# A Helical Minibinder Against Elongation Factor 1-beta

The starting design is a 91-residue minibinder that rests its third and fourth helices against its target, elongation factor 1-beta from Candidatus Bathyarchaeota.

Target sequence: MGSVIIAYKIFPTDININFDDLKKKIEKSLPKSASIHGYGEEPIAYGLKALIAHIKFPENETGILDELEKELEGISEISQVQTIMVRRIIR

Starting design: MTLEELKRAFIDLIERFQSDDPEVMEGLDKFKAGVGLKTFEDTVMAMIGIVRLAAEKAKGFPGKKEEEWRRAIKRFMRKFNSFAEEQKALQ

All structures here are computed, and every statement about binding comes from a prediction rather than a measurement.

Binder helix 3 lies against target loops: its Glu41, Val44, Met45 and Ile48 gather around the target's Tyr46, and its Ile48 and Arg52 meet the target's Ile15. Helix 4 crosses the target's strands, running from binder Lys74, beside target Thr13 and Ser79, to binder Lys88, beside target Glu42 and Ile44. Each mutant is compared with the reference, the best design so far, which is initially the starting design.

## Facing the Tyr46 and Ile15 loops

For the F83E mutant, the predicted verdict is an impaired binder. Binder Phe83 only grazes target Tyr46, yet with glutamate there the complex cannot be modelled reliably. A charge may be poorly tolerated beside the aromatic ring. The reference is unchanged.

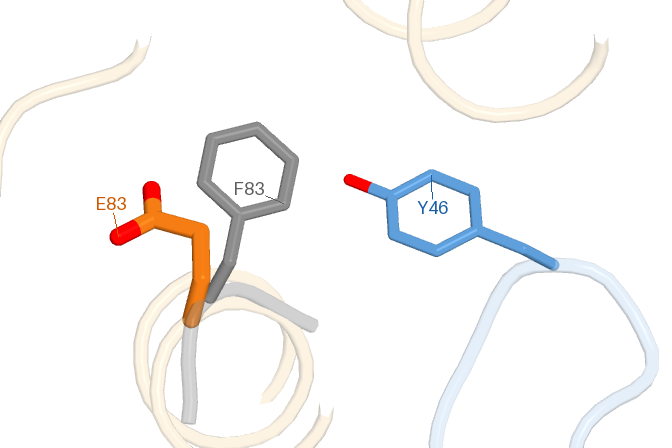
F83E beside target Tyr46, with the old side chain in gray, the new one in orange and the target in blue. In every panel, a dashed line is a polar contact in that particular model; some don't hold up in repeat predictions, and the text doesn't count them.

R52L likely makes a poorer binder than the reference, by prediction, and is set aside. Binder Arg52 lies against target Ile15 and forms a backbone hydrogen bond with target Asn16. The leucine mutant has no dependable placement, so a preference for a long, polar side chain here is only an inference.

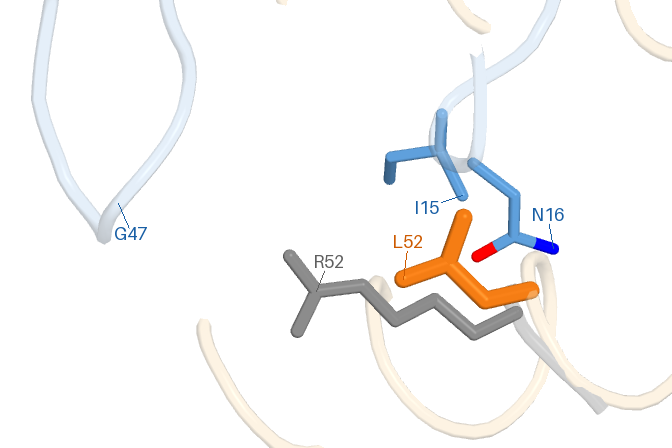
R52L, laid onto the earlier design's pose, with target Ile15, Asn16 and Gly47.

Once I73H and F80L are made together, the binder is predicted to hold the target far more tightly. Binder residue 73 still only brushes target Thr13, and residue 80 still rests on target Leu48. Elsewhere, binder Arg52 gains a salt bridge to target Asp14 and binder Lys74 reaches target Ser76, while binder Ile48 leaves target Tyr46. These shifts may explain the gain, but this mutant cannot assign it to either mutation. Both enter the reference.

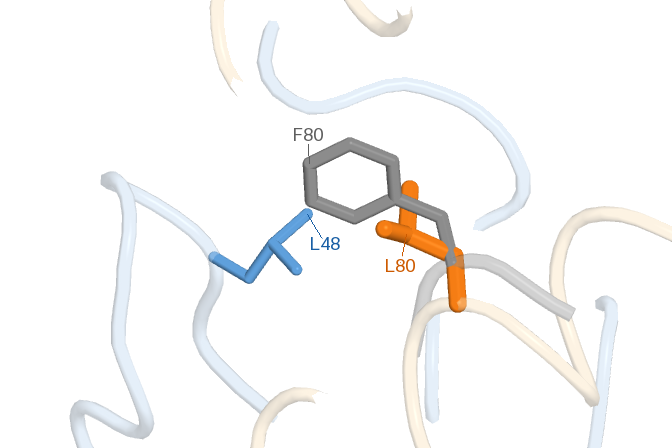
F80L beside target Leu48.

## Helix 4 across the strands

The computed verdict on A84K is a severely impaired binder. Binder Ala84 sets its methyl group against target Tyr46, whereas the lysine mutant finds no convincing docked arrangement. A long, charged side chain probably does not fit where the helix comes this close, and alanine stays.

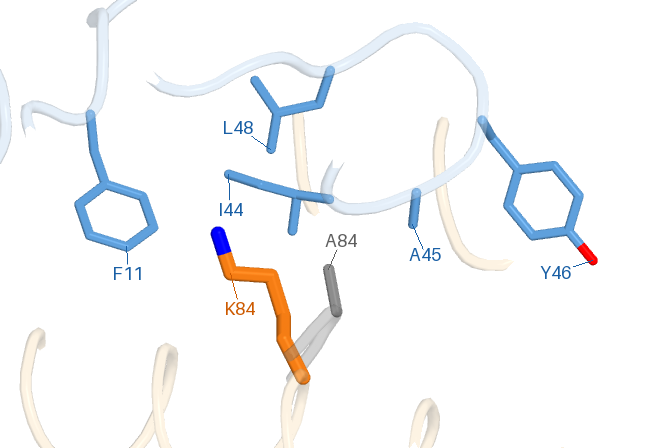
A84K among target Phe11, Ile44, Ala45, Tyr46 and Leu48.

N81L is expected to give a much poorer binder than the reference. Binder Asn81 both touches target Phe11 and hydrogen-bonds to target Ser79. Leucine keeps the ring contact but cannot supply the bond, and binder Lys74 and Leu80 lose their packing against target Thr13 and Leu48, respectively. The polar amide appears to matter, and it is retained.

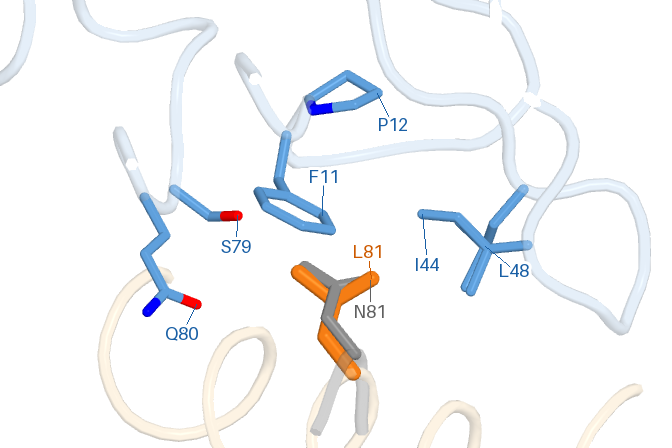
N81L with target Phe11, Ser79, Gln80 and their neighbours.

## Around the target's Thr13 and Asp14

With I48L in place, the binder is predicted to bind more tightly, and this mutant becomes the reference. Binder Ile48 lies against target Leu48 in the preceding model, while the new leucine only skims that residue and target Asp14, Ile15 and Tyr46. Binder Asn81 gains a hydrogen bond to target Gln80, and binder Arg78 loses its bond to the backbone of target Ser79. These contacts do not clearly explain the improvement.

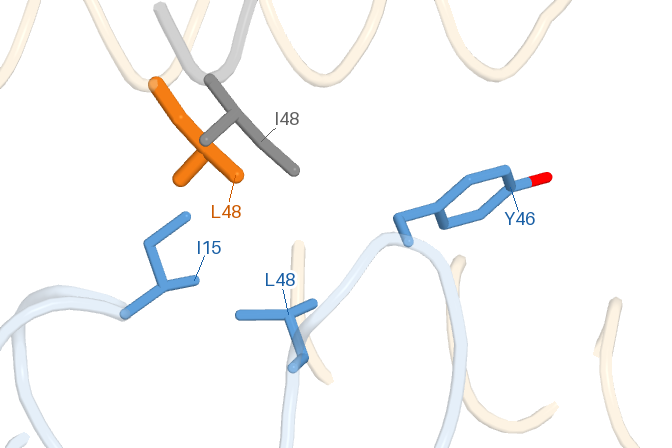
Binder mutation I48L with target Ile15, Tyr46 and Leu48.

For M77N, the modelled verdict is a greatly impaired binder. Binder Met77 spans target Thr13 and Ser79, but the shorter asparagine reaches only Ser79. Nearby, binder Lys74 loses its hydrogen bond to the backbone of target Ile75 and its packing against target Ser76 and Ser79. Methionine, which is kept, may both fill this space and support its neighbour.

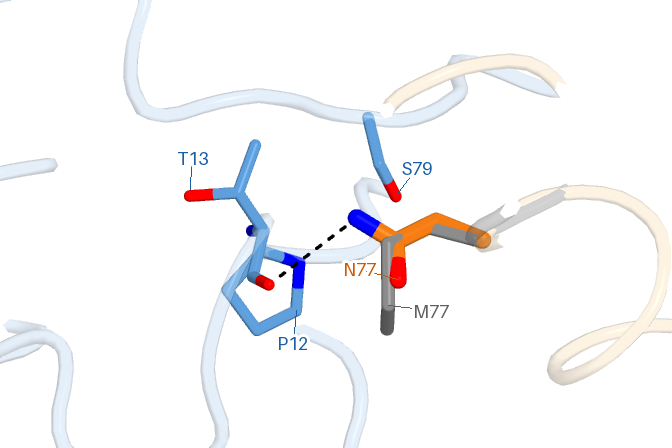
M77N with target Pro12, Thr13 and Ser79.

R52K with K74Q gives what is predicted to be a far poorer binder, and neither is kept. In the reference, binder Arg52 pairs with target Asp14, and binder Lys74 donates hydrogen bonds to the backbone of target Glu73, Ile75 and Ile78. The mutant cannot be placed with confidence. Glutamine lacks the charge that suits clustered carbonyls, and lysine lacks arginine's broad guanidinium group, so either mutation could be responsible.

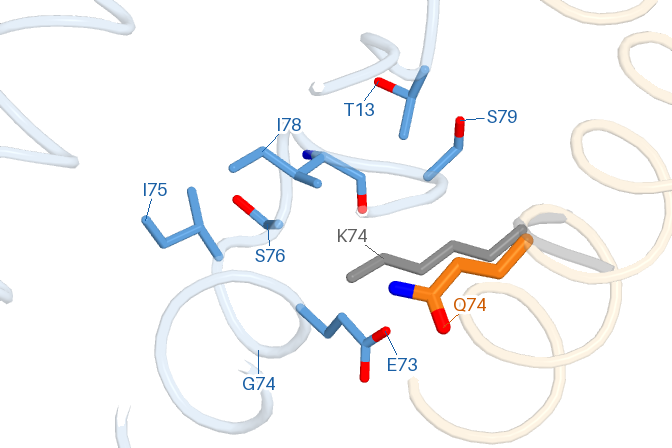
K74Q, laid onto the earlier design's pose, with target Thr13, Glu73, Ile75, Ser76, Ile78 and Ser79.

## Charged and polar residues of the strands

Once E41D and K88E are introduced, the binder is expected to bind far more loosely. Binder Asp41 touches target Tyr46 as the glutamate does. Binder Glu88, however, merely rests on target Ala45, giving up lysine's salt bridge to target Glu42, hydrogen bond to the Pro43 backbone and packing on Ile44. Charge reversal is the more plausible cause, although this pair does not isolate it. Both mutations are dropped.

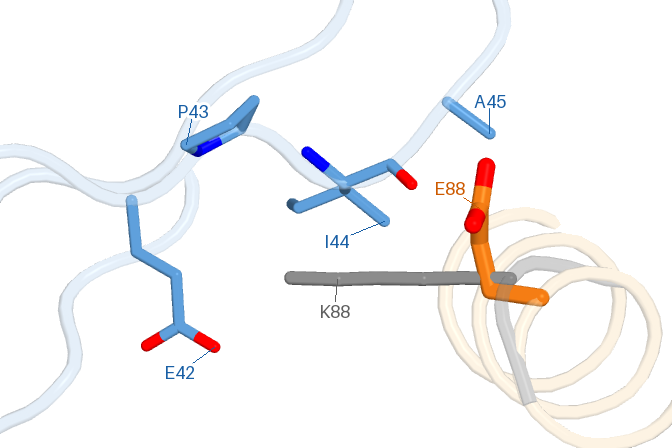
K88E with target Glu42, Pro43, Ile44 and Ala45.

The predicted verdict on E85R is a strongly impaired binder. Either side chain lies against target Phe11 and Ile44, but arginine replaces a salt bridge to target Lys9 with a meeting of like charges. Binder Lys88 also loses its bridge to target Glu42. Pairing with Lys9 seems to outweigh the glutamate's own closeness to Glu42, and binder Glu85 stays.

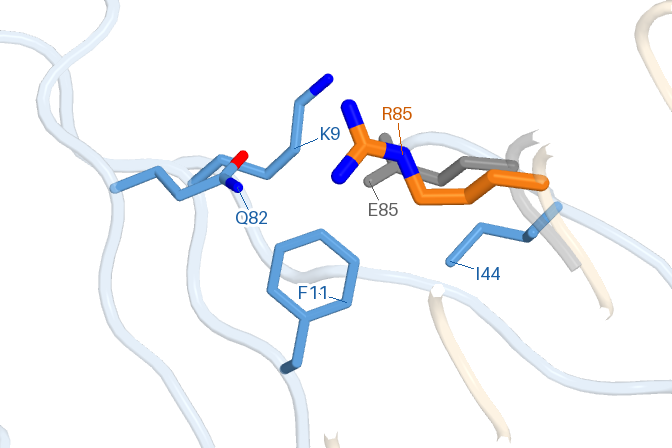
E85R with target Lys9, Phe11, Ile44 and Gln82.

R78K is computed to be a poorer binder than the reference and is not carried forward. Arginine and lysine both contact target Gln80 and both carry a positive charge, so the contacts leave the loss unexplained.

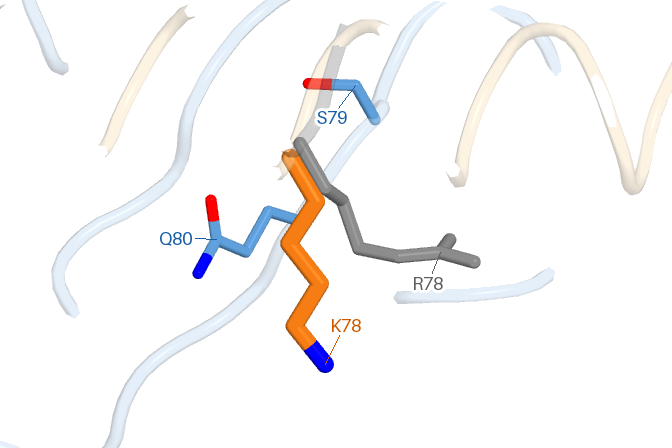
R78K beside target Ser79 and Gln80.

## The nonpolar surface around Phe11 and Tyr46

With F40W and N81F together, the binder is predicted to bind much more loosely, and the reference stands. Binder Trp40 reaches target Ala45, and binder Phe81 spreads over target Phe11, Pro12, Ile44 and Leu48. However, the asparagine's hydrogen bonds to target Ser79 and Gln80 disappear, and binder Glu41 and Val44 come away from target Tyr46. New bonds from binder His73 and Arg78 to the target backbone evidently do not compensate. The result agrees with N81L, though tryptophan may share the blame.

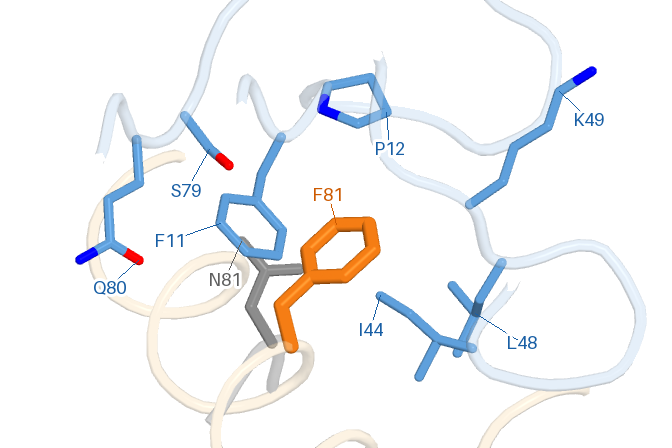
N81F with target Phe11, Pro12, Ile44, Leu48, Ser79 and Gln80.

For F40L, the computed verdict is an equivalent binder. Phenylalanine and leucine each make only glancing contact with target Tyr46, which suggests that the binder's ring adds little here. The reference keeps Phe40.

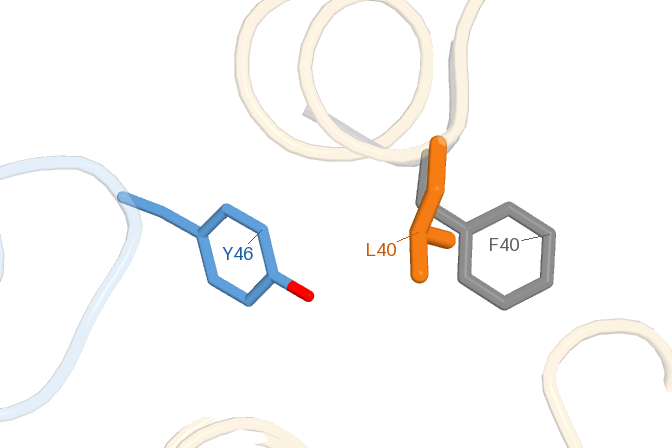
F40L beside target Tyr46.

L80F is predicted to make a better binder than the reference, and takes its place. Both side chains rest on target Leu48, but with phenylalanine the binder's own Leu48 settles against target Ile15, while binder Ala84 leaves target Tyr46. The larger ring may seat the helices better. Because this mutation reverses F80L, it also points to I73H as the source of that pair's gain, although binder position 48 has changed in between.

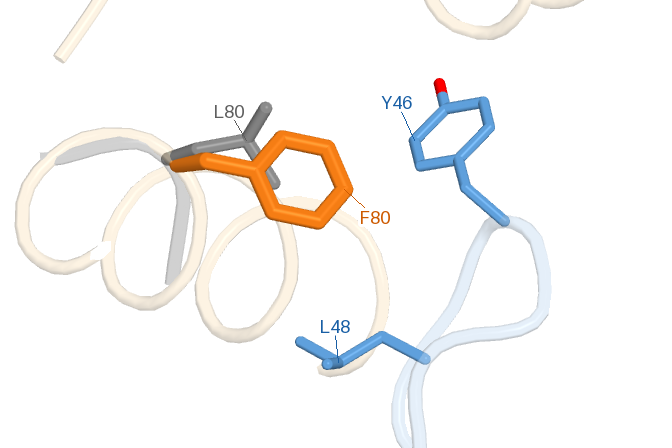
L80F with target Tyr46 and Leu48.

## The flanking loops and the Glu42 edge

Once M45K and R52N are made, the binder is expected to hold the target far more loosely. Binder Met45 touches target Ile15 and Tyr46, whereas lysine keeps only Tyr46. Binder Asn52 still meets target Asp14 but, being neutral, cannot form arginine's salt bridge. Lost nonpolar packing and lost charge pairing may both contribute, and neither mutation is retained.

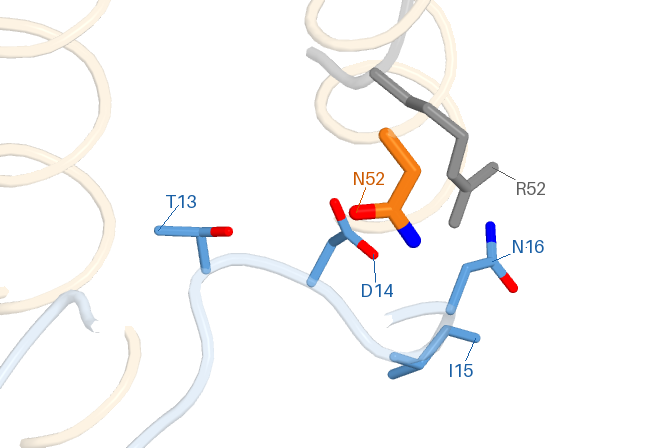
R52N with target Thr13, Asp14, Ile15 and Asn16.

The modelled verdict on F83L is an equivalent binder, so the reference keeps Phe83. Leucine lies against target Tyr46 just as phenylalanine now does, and binder Phe40, Phe80 and Ala84 gain contact with that ring to no clear benefit. Read alongside F83E, this suggests that nonpolar character matters more here than aromaticity.

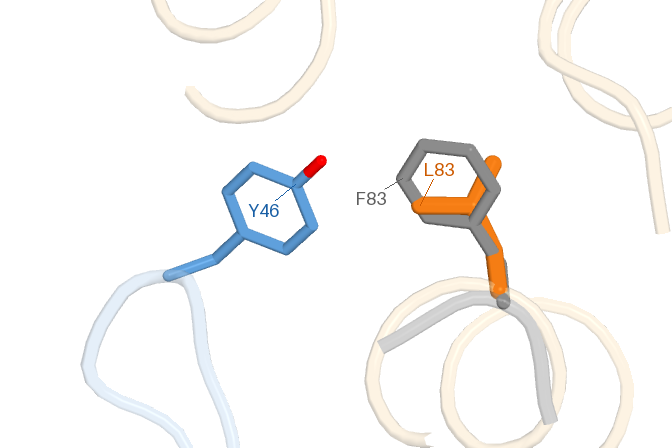
F83L beside target Tyr46.

K88Y is predicted to give a far poorer binder than the reference and is set aside. Tyrosine only brushes target Pro43 and Ile44, losing the lysine's hydrogen bond to the Pro43 backbone and its salt bridge to target Glu42. Binder Met45 and Leu48 also lose touch with target Ile15. Together with the mutant carrying K88E, this supports a need for a flexible, positive side chain.

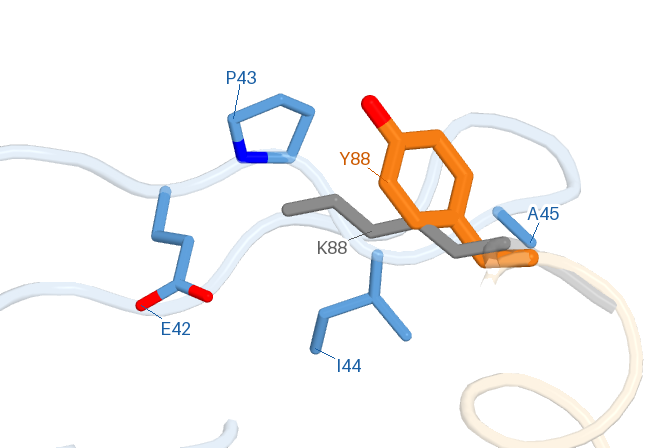
K88Y with target Glu42, Pro43, Ile44 and Ala45.

## The interface as a whole

The best design of the series carries I48L and I73H, with phenylalanine at position 80 as in the start. Its interface is modelled with confidence, and it is predicted to bind far better than the starting design.

Final design: MTLEELKRAFIDLIERFQSDDPEVMEGLDKFKAGVGLKTFEDTVMAMLGIVRLAAEKAKGFPGKKEEEWRRAHKRFMRKFNSFAEEQKALQ

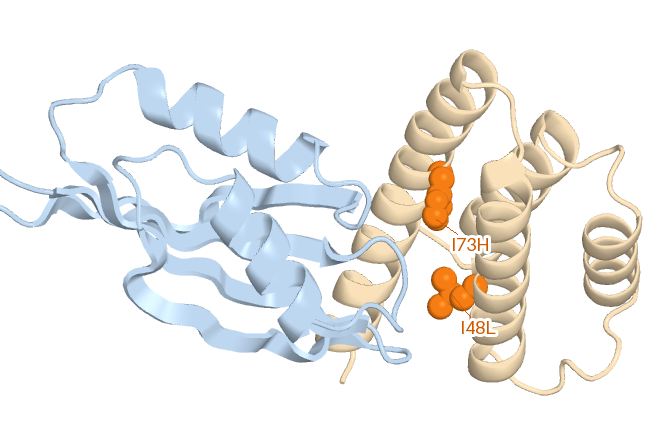
The final complex, with the target in pale blue, the binder in pale orange and the side chains that differ from the start as orange spheres.

The predictions favor a binder that matches the target's polar groups closely. Binder Arg52, Glu85 and Lys88 supply opposite charges for target Asp14, Lys9 and Glu42, respectively. Binder Asn81 offers a small amide to target Ser79 and Gln80. Binder Lys74 presents a positive group to the target's backbone carbonyls, although it is tested only in a pair.

Around these, the predictions favor nonpolar packing: methionine at binder position 77 against target Thr13 and Ser79, phenylalanine at 80 against target Leu48, and leucine at 48, probably with methionine at 45, against target Ile15. Binder Arg78 and, by inference, His73 are preferred for reasons the contacts do not settle. Binder positions 40 and 83 accept either phenylalanine or leucine.

The changes to avoid in the binder, on these predictions, are removing or reversing the paired charges, trading Asn81 for a hydrophobic residue, shortening Met77 to a polar one, and placing charge beside target Tyr46 at position 83 or 84, where the small Ala84 is best left alone.